The target is a hemerythrin-like domain-containing protein from Bacillota.

Target sequence: MIWKEKYKVGDPLIDSQHEELFSRVGSFVETLRSDKPWEQKVEKVNETLEFMKDYVVTHFADEEAYQLEIGYPHFEEHQMIHKNMVAYVVAVSREYAKEGFKEELMQQFGGKLLAWLINHVVADDQKIAEYARSKEGKQ

Starting antibody Fv, numbered sequentially along each chain: VH: EVQLLESGGGLVQPGGSLRLSCAASGFTGRARRSSWVRQAPGKGLEWVSAIYYNNGNTYYADSVKGRFTISRDNSKNTLYLQMNSLRAEDTAVYYCAKYGSHHDYWGQGTLVTVSS VL: DIQMTQSPSSLSASVGDRVTITCRASQSVKSLLNWYQQKPGKAPKLLIYAASNLQSGVPSRFSGSGSGTDFTLTISSLQPEDFATYYCQQSHYSPIMTFGQGTKVEIK

Predicted starting complex, target first:
């Protein structure tokens, strides 16, 4: 639903990981906005936080390695964007562990994840793709 | 030209240890990941371990977890596999591989034989 | 754990034949499915990456298709140098590389 072909950066692994992230975050937001029972919303939060703890870290490692492989000149700026998102996910995960399910806070988290993901892929990651294409022309 | 060269294979008794090396030359970029992949005689390919270039995070197949350790020395462009508590089923040709954007690089392999 | 199952495990064919090898994943790998060729005593050689992309230097008689769980490698007209073992390999569950058991293509 929210994944679009124009979001592709041209690397098959990174593109597949972006598609998975869009799918997971979209499903999370949809569930939290729905009329589904409280138990299903809690289950989705648990599933999503577990997913984000592992998958986002692996995805950022793969994307950063790609940037270093091609010599992307703005690696440090891009890595800081990744570090800030990891810190945010960790902070939300800690708050959730301490206080349990709070629907408004989880909806806020879902909304921020979605907005961040779209902006990051459409703006920040497209700069990597443009650089990669310019390197191909110089080879 | 990119070349990967494994070394350190040989004959070892069960319970023994061995350290494999993979020297890389001619590589102008940085691989995303480096991996060890093994192939037992007459059998298929089996992934063993991986290490990320940028952060050094390591991953292992369940069959070797706790016994094998992947590492790297970036100043020498060398990948290592420390193999401890070796078993007969670890007998295989061990390949190192480096994954890039749209291509990968493989070494020629080094034979490890675990036999009493 | 993800399992990759190839079919058939072996086949016999003549030069000029069309050869089809299938690979089934126990769960979706999206389009992140590679095909390798391996000849005796040699390292695997990448033929197809991301389901359908032909690696540089690989003859156009090789093609790949599929997504999700079902994938196919096709050799449109088998040549003498194509007698080898072929492996599918998923890379979706990074950094794990899961290989199929292999398909041996032999001279009929």
């Amino acid at each position: 639903m929210i994944w679009k072909e124009k979001y592709k950066v041209g690397d098959p692994l990174i593109d597949s990981q972006h598609e998975e992230l869009f799918s997971r975050v979209g499903s999370f937001v949809e569930t939290l906005r729905s009329d589904k029972p409280w138990e299903q919303k809690v289950e989705k939060v648990n599933e999503t936080l577990e997913f984000m703890k592992d998958y986002v870290v692996t995805h950022f490692a793969d994307e950063e390695a790609y940037q270093l492989e091609i010599g992307y000149p703005h690696f440090e700026e891009h890595q800081m964007i990744h570090k800030n998102m990891v810190a945010y996910v960790v902070a939300v995960s800690r708050e959730y562990a301490k206080e349990g399910f709070k629907e408004e806070l989880m909806q806020q988290f879902g909304g921020k994840l979605l907005a961040w993901l779209i902006n990051h892929v459409v703006a920040d990651d497209q700069k990597i793709a443009e650089y990669a294409r310019s390197k191909e022309g110089k080879q | 030209e990119v070349q990967l060269l494994e070394s350190g294979g040989g004959l070892v008794q069960p319970g023994g240890s061995l350290r494999l090396s993979c020297a890389a030359s001619g590589f102008t970029g940085r691989a995303r990941r480096s991996s060890w992949v093994r192939q037992a005689p007459g059998k298929g390919l089996e992934w063993v371990s991986a290490i990320y270039y940028n952060n050094g995070n390591t991953y292992y197949a369940d069959s070797v977890k706790g016994r094998f350790t992947i590492s790297r020395d970036n100043s020498k462009n060398t990948l290592y596999l420390q193999m401890n508590s070796l078993r007969a089923e670890d007998t295989a040709v061990y390949y190192c591989a480096k994954y890039g954007s749209h291509h990968d690089y493989w070494g020629q392999g080094t034979l490890v034989t675990v036999s009493s | 754990d993800i399992q990759m199952t190839q079919s058939p495990s072996s086949l016999s064919a003549s030069v000029g034949d069309r050869v089809t090898i299938t690979c089934r994943a126990s769960q979706s790998v999206k389009s992140l499915l590679n095909w390798y060729q391996q000849k005796p005593g040699k390292a695997p050689k990448l033929l197809i990456y991301a389901a359908s992309n032909l690696q540089s230097g690989v003859p156009s008689r090789f093609s790949g298709s599929g997504s999700g769980t079902d994938f196919t490698l096709t050799i449109s007209s088998l040549q003498p140098e194509d007698f080898a073992t072929y492996y599918c390999q998923q890379s979706h569950y990074s950094p794990i590389m899961t290989f199929g058991q292999g398909t041996k293509v032999e001279i009929k």

Every structure and binding outcome here comes from computation, not experiment.

## Mutant 1: three VH positions

VH gets glutamate in place of Arg32, aspartate in place of Tyr52 and serine in place of Gly100. Arg32 forms salt bridges with target Asp11 and Glu69 and rests against Ala65 and Tyr66. Tyr52 touches target Ala61 and hydrogen-bonds to Asp62, while Gly100 grazes Glu69. How well is this mutant predicted to bind?

Result: Probably far less well than the starting design, our first reference. No reliable pose emerges. Two new acids facing an acidic surface suggest repulsion, though the edits cannot be separated.

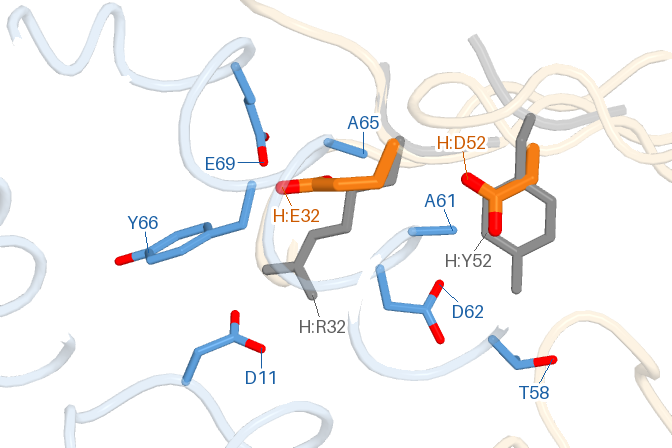
VH Glu32 and Asp52 laid onto the reference pose near target Asp11, Asp62 and Glu69, with old side chains gray, new ones orange and target residues blue. These views use one predicted model apiece and draw its polar contacts as dashes; some don't hold up in repeat predictions, and the text doesn't count them.

## Mutant 2: VL position 32

VL Leu32, in CDR-L1, nestles against target Pro12, Leu13 and Ser16. Is arginine in place of Leu32 predicted to be harmful or helpful?

Result: Very harmful, apparently. The binder cannot be placed with confidence. A long, charged side chain probably suits this small, largely nonpolar patch poorly.

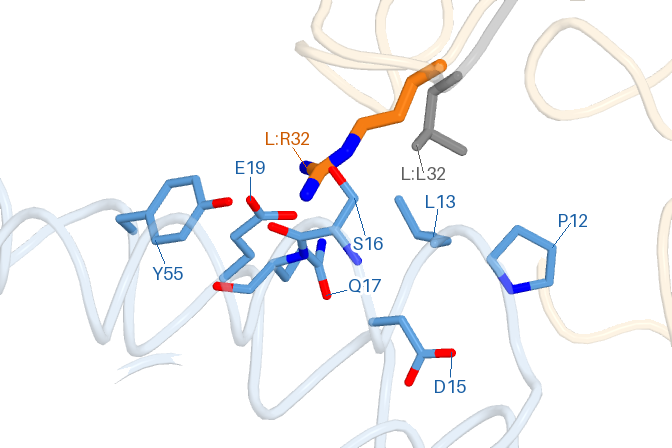
VL Arg32 laid onto the reference pose beside target Pro12, Leu13 and Ser16.

## Mutant 3: both chains

The edits are histidine in place of VH Tyr52, leucine in place of VL Tyr49 and threonine in place of VL Ser94. Tyr52 and Ser94 both hydrogen-bond to target Asp62, and the framework residue Tyr49 touches target Pro12. What is the expected affinity change?

Result: A decrease. The pose is uncertain. Altering two partners of Asp62 at once may be costly, but no single edit can be blamed.

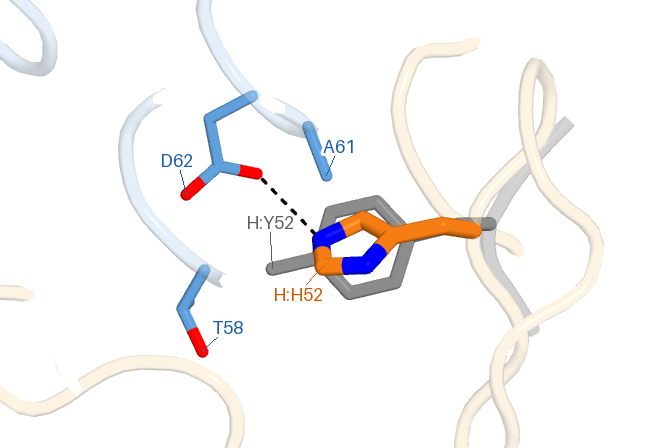
VH histidine in place of Tyr52, with target Thr58, Ala61 and Asp62.

## Mutant 4: VH position 52

VH Tyr52, in CDR-H2, lies against target Ala61 and Asp62 and hydrogen-bonds to the latter. What does glutamate in place of Tyr52 do to predicted binding?

Result: Binding becomes much weaker. There is no trustworthy pose to inspect. The edit removes the ring and its hydroxyl, and probably sets a negative charge beside Asp62.

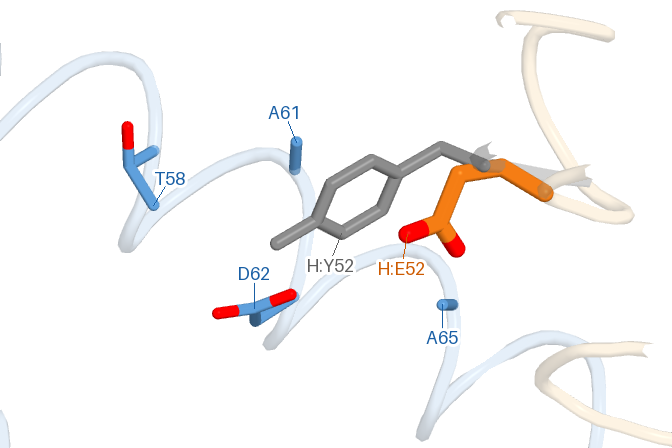
VH glutamate in place of Tyr52, near target Ala61 and Asp62.

## Mutant 5: VL position 30

VL Lys30, in CDR-L1, makes a salt bridge with target Glu20. With tyrosine in place of Lys30, how well is the binder predicted to bind?

Result: Probably better than before, and this mutant becomes the reference. The tyrosine lies across target Glu19 and Glu20. VL His92 gains a hydrogen bond to Glu20 and packing against Ser16, and VH Asn54 reaches target Leu68. A broad ring covering the helix may be worth more than an exposed salt bridge.

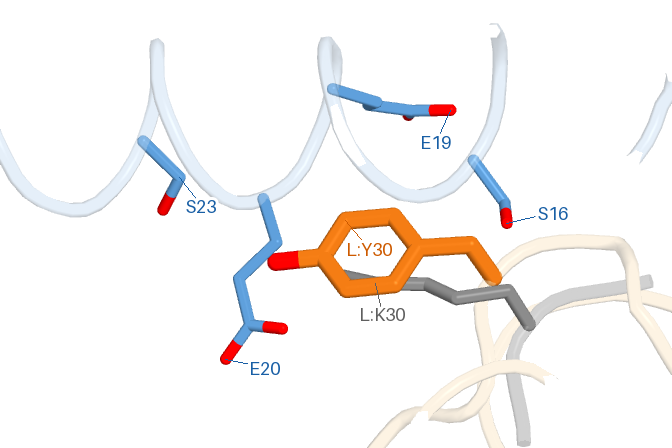
VL tyrosine in place of Lys30, beside target Glu19 and Glu20.

## Mutant 6: CDR-H3 and two VL loops

This mutant has leucine in place of VH Ser101, isoleucine in place of VL Leu32 and threonine in place of VL Tyr93. Ser101 hydrogen-bonds to target Glu69 through both backbone and side chain. Leu32 covers target Pro12, Leu13 and Ser16, and Tyr93 brushes Glu20. Is the combination predicted to harm or help?

Result: Harm, apparently. Ile32 keeps the same partners, and Thr93 makes no lasting contact. Leu101 touches target Tyr66 and Glu69 but retains only the backbone hydrogen bond. VH Arg33 loses its salt bridge to Asp62, and VL His92 cedes Glu20 to VL Tyr30. The polar losses may outweigh the added packing.

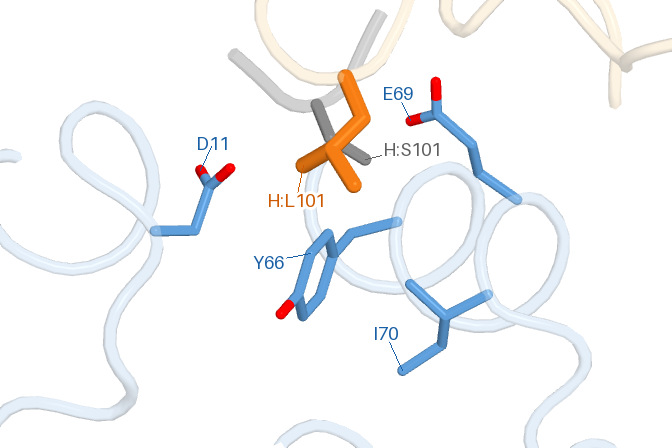
VH leucine in place of Ser101, near target Tyr66 and Glu69.

## Mutant 7: CDR-H1 and CDR-H3

VH receives valine in place of Arg30, isoleucine in place of Ala31 and arginine in place of Gly100. Arg30 sits near the like-charged target Lys135, Ala31 has no stable contact, and Gly100 only skims target Glu69. What affinity change is expected?

Result: An increase, so all three edits join the reference. Val30 settles against target Leu68 and Arg100 against Glu69, while Ile31 holds no contact. Relieved repulsion and added packing are plausible reasons, but each edit's share is unknown.

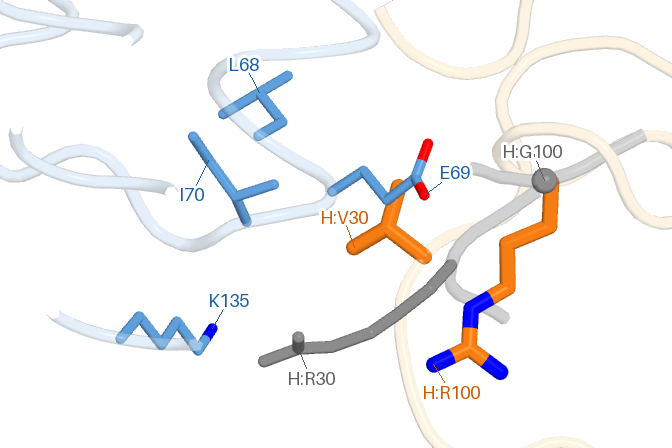
VH valine in place of Arg30 and arginine in place of Gly100, with target Leu68, Glu69 and Lys135.

## Mutant 8: CDR-H1 and CDR-L1

Here we have tyrosine in place of VH Val30, proline in place of VH Arg32 and tryptophan in place of VL Leu32. On the target, Val30 touches Leu68, Arg32 bridges Asp11 and Glu69, and Leu32 meets Pro12, Leu13 and Ser16. What happens to predicted binding?

Result: It becomes much weaker. No dependable pose is found. The large rings could crowd their sites, or proline could distort CDR-H1.

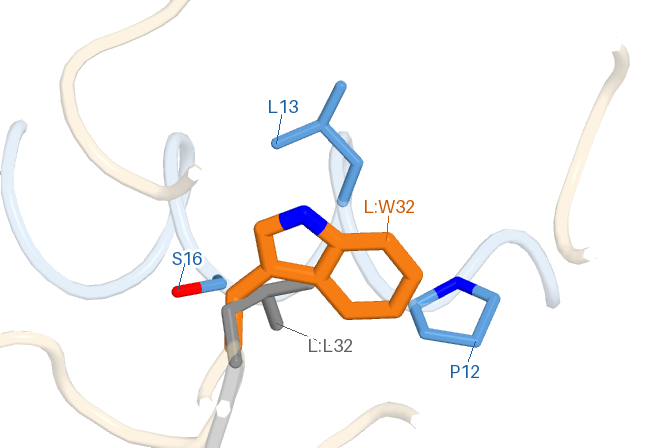
VL tryptophan in place of Leu32, beside target Pro12, Leu13 and Ser16.

## Mutant 9: CDR-H1 and CDR-H2

VH takes lysine in place of Arg32, glutamate in place of Arg33 and threonine in place of Tyr52. Arg32 pairs with target Asp11 and Glu69, Arg33 now only grazes Leu13 and Asp62, and Tyr52 hydrogen-bonds to Asp62. How well is this mutant expected to bind?

Result: Probably far less well. The pose shifts, leaving Lys32 without a stable partner and Glu33 and Thr52 with only glancing contacts. VH Arg100 picks up target Asp11, but VH Val30 leaves Leu68 and VH Ser101 loses its backbone bond to Glu69. Losing the tyrosine and adding an acid could both contribute.

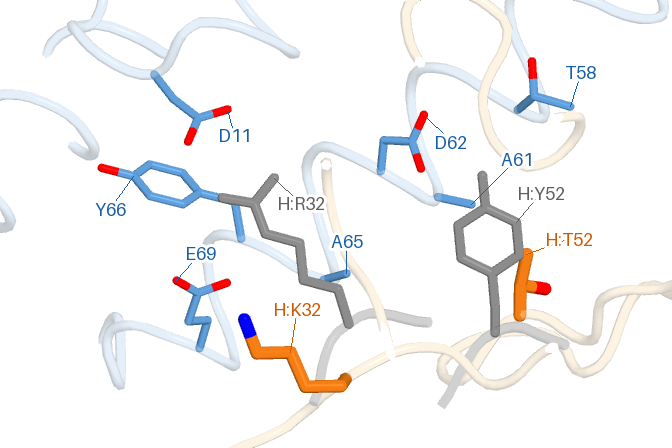
VH lysine in place of Arg32 and threonine in place of Tyr52, with target Asp11, Asp62 and Glu69.

## Mutant 10: VL position 94

VL Ser94, in CDR-L3, touches target Leu13 and hydrogen-bonds to Asp62. Is alanine in place of Ser94 predicted to be harmful or helpful?

Result: Very harmful, apparently. Alanine still touches Leu13 but cannot make the hydrogen bond. Since only a hydroxyl is removed, that bond looks important.

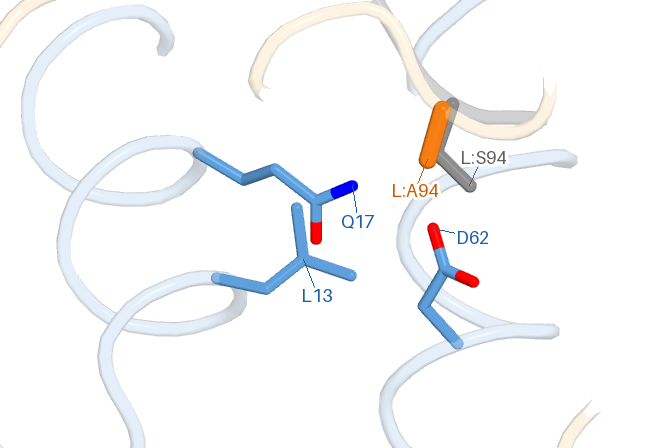
VL alanine in place of Ser94, near target Leu13 and Asp62.

## Mutant 11: three loops

The edits are leucine in place of VH Asn55, tyrosine in place of VL Ala50 and arginine in place of VL Pro95. Ala50 rests on target Pro12, while Asn55 and Pro95 lightly brush target Ala61 and Thr58, respectively. What is the expected affinity change?

Result: A large decrease. Leu55 grazes target Glu64 and Gln79, Tyr50 stays on Pro12, and Arg95 reaches Asp54 and Thr58. VL His92 loses packing against Glu20, but new hydrogen bonds appear elsewhere. These contacts do not explain the drop.

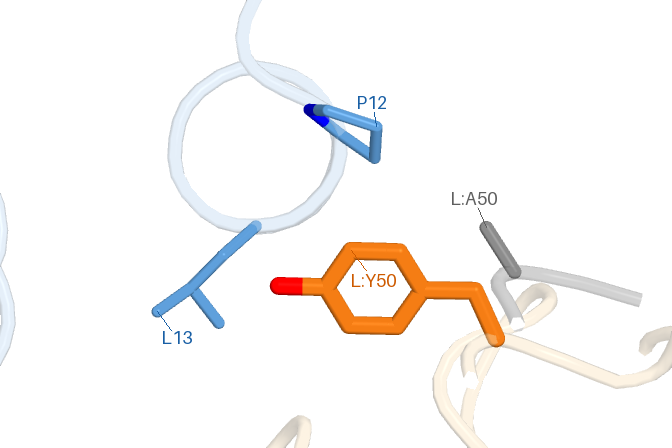
VL tyrosine in place of Ala50, beside target Pro12 and Leu13.

## Mutant 12: VH position 32

VH Arg32 makes salt bridges to target Asp11 and Glu69 and leans on Ala65 and Tyr66. What does valine in place of Arg32 do to predicted binding?

Result: Little; binding is about unchanged, and the reference keeps arginine. Valine contacts target Ala65, Leu68 and Glu69, while neighboring VH Arg33 takes over the salt bridge to Glu69. This may offset the losses, which include Glu69's contact with VH Arg100 and its backbone bond from VH Ser101.

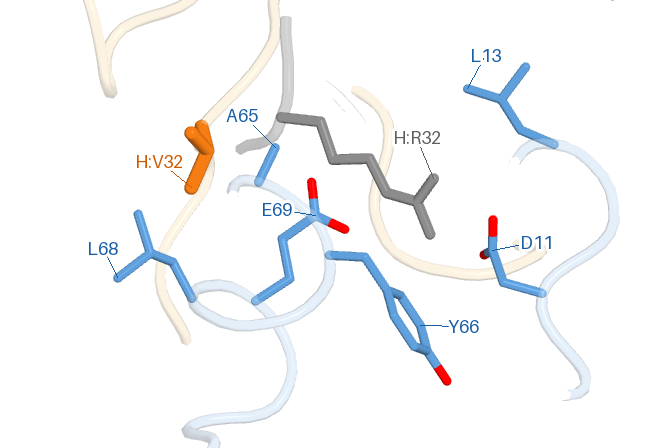
VH valine in place of Arg32, with target Asp11, Ala65, Leu68 and Glu69.

## Mutant 13: VL position 94 again

VL Ser94 sits against target Leu13 and offers its hydroxyl to Asp62. With proline in place of Ser94, how well is the binder predicted to bind?

Result: Probably far less well. Like alanine, proline keeps Leu13 and loses the bond to Asp62, pointing again to the hydroxyl. New contacts from VH Tyr52 and Asn54 do not appear to compensate.

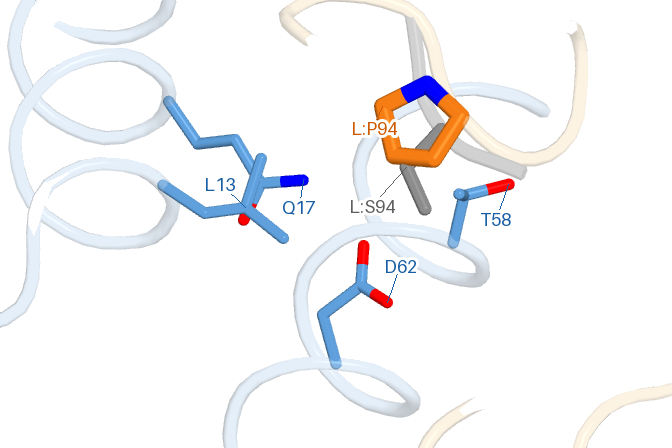
VL proline in place of Ser94, near target Leu13 and Asp62.

## Mutant 14: VH position 30

VH Val30 makes a nonpolar contact with target Leu68. Is glycine in place of Val30 predicted to harm or help?

Result: It apparently does great harm. Glycine loses Leu68 and merely skims target Glu69. The missing packing is a likely cause, and a floppier loop may add to it.

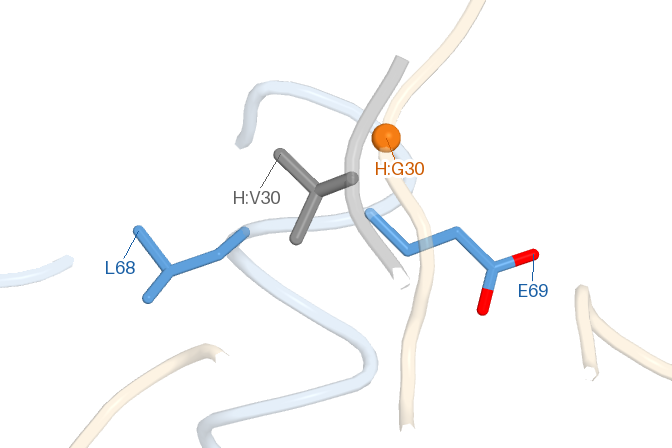
VH glycine in place of Val30, with target Leu68 and Glu69.

## Mutant 15: VL position 92

VL His92, in CDR-L3, lies against target Ser16 and Glu20 and hydrogen-bonds to both. What affinity change is expected with phenylalanine in place of His92?

Result: A decrease. Phenylalanine touches more of the target (Ser16, Gln17, Glu20 and Tyr55) but makes neither hydrogen bond. VL Tyr30 now bonds to Glu20, while VL Leu32 loses Ser16. This polar site seems to prefer a ring that can hydrogen-bond.

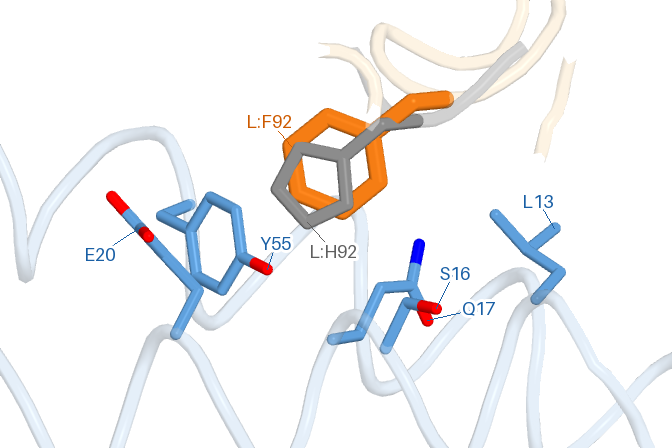
VL phenylalanine in place of His92, among target Ser16, Gln17, Glu20 and Tyr55.

## Mutant 16: CDR-H3 and CDR-L1

This mutant carries tyrosine in place of VH Arg100, aspartate in place of VH Ser101 and glycine in place of VL Tyr30. Arg100 touches target Glu69, Ser101 hydrogen-bonds to it, and Tyr30 covers Glu19 and Glu20. What is the consequence for predicted binding?

Result: Binding becomes weaker. Tyr100 still touches Glu69, and Asp101 keeps the backbone bond but brings a like charge close. Gly30 only grazes target Ser16, and VL His92 trades its bond to Glu20 for one to Tyr55. Repulsion and lost packing may both matter.

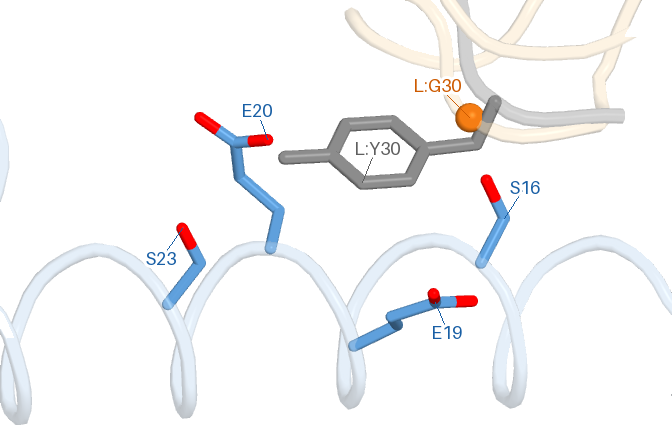
VL glycine in place of Tyr30, near target Ser16, Glu19 and Glu20.

## What this target wants

The best design is mutant 7, carrying VL Tyr30 and VH Val30, Ile31 and Arg100. It is predicted to bind far better than the start, with moderate confidence in its interface.

Final sequence: VH: EVQLLESGGGLVQPGGSLRLSCAASGFTGVIRRSSWVRQAPGKGLEWVSAIYYNNGNTYYADSVKGRFTISRDNSKNTLYLQMNSLRAEDTAVYYCAKYRSHHDYWGQGTLVTVSS VL: DIQMTQSPSSLSASVGDRVTITCRASQSVYSLLNWYQQKPGKAPKLLIYAASNLQSGVPSRFSGSGSGTDFTLTISSLQPEDFATYYCQQSHYSPIMTFGQGTKVEIK

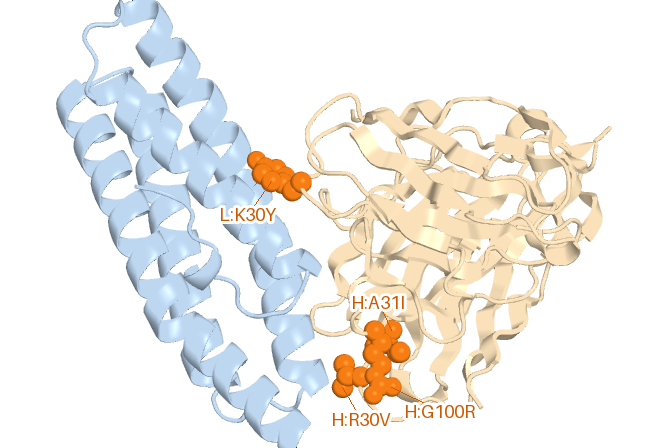
The final complex, with the target pale blue, the binder pale orange and side chains that differ from the start as orange spheres.

The predictions favor hydrogen-bond donors facing this largely acidic, helical surface: VH Tyr52 and VL Ser94 at target Asp62, VL His92 at Ser16 and Glu20, and, less directly tested, VH Ser101 at Glu69. They also favor well-fitted packing, with VH Val30 on target Leu68, VL Leu32 on Pro12 and Leu13, and VL Tyr30 across Glu19 and Glu20.

Salt bridges look more negotiable. VL position 30 does better with tyrosine than lysine, and VH position 32 tolerates valine when VH Arg33 steps in.

The predictions argue against new acids near target Asp62 or Glu69, arginine at VL position 32, glycine at VH position 30, and trading the hydrogen bonds of VL Ser94 or His92 for nonpolar contact.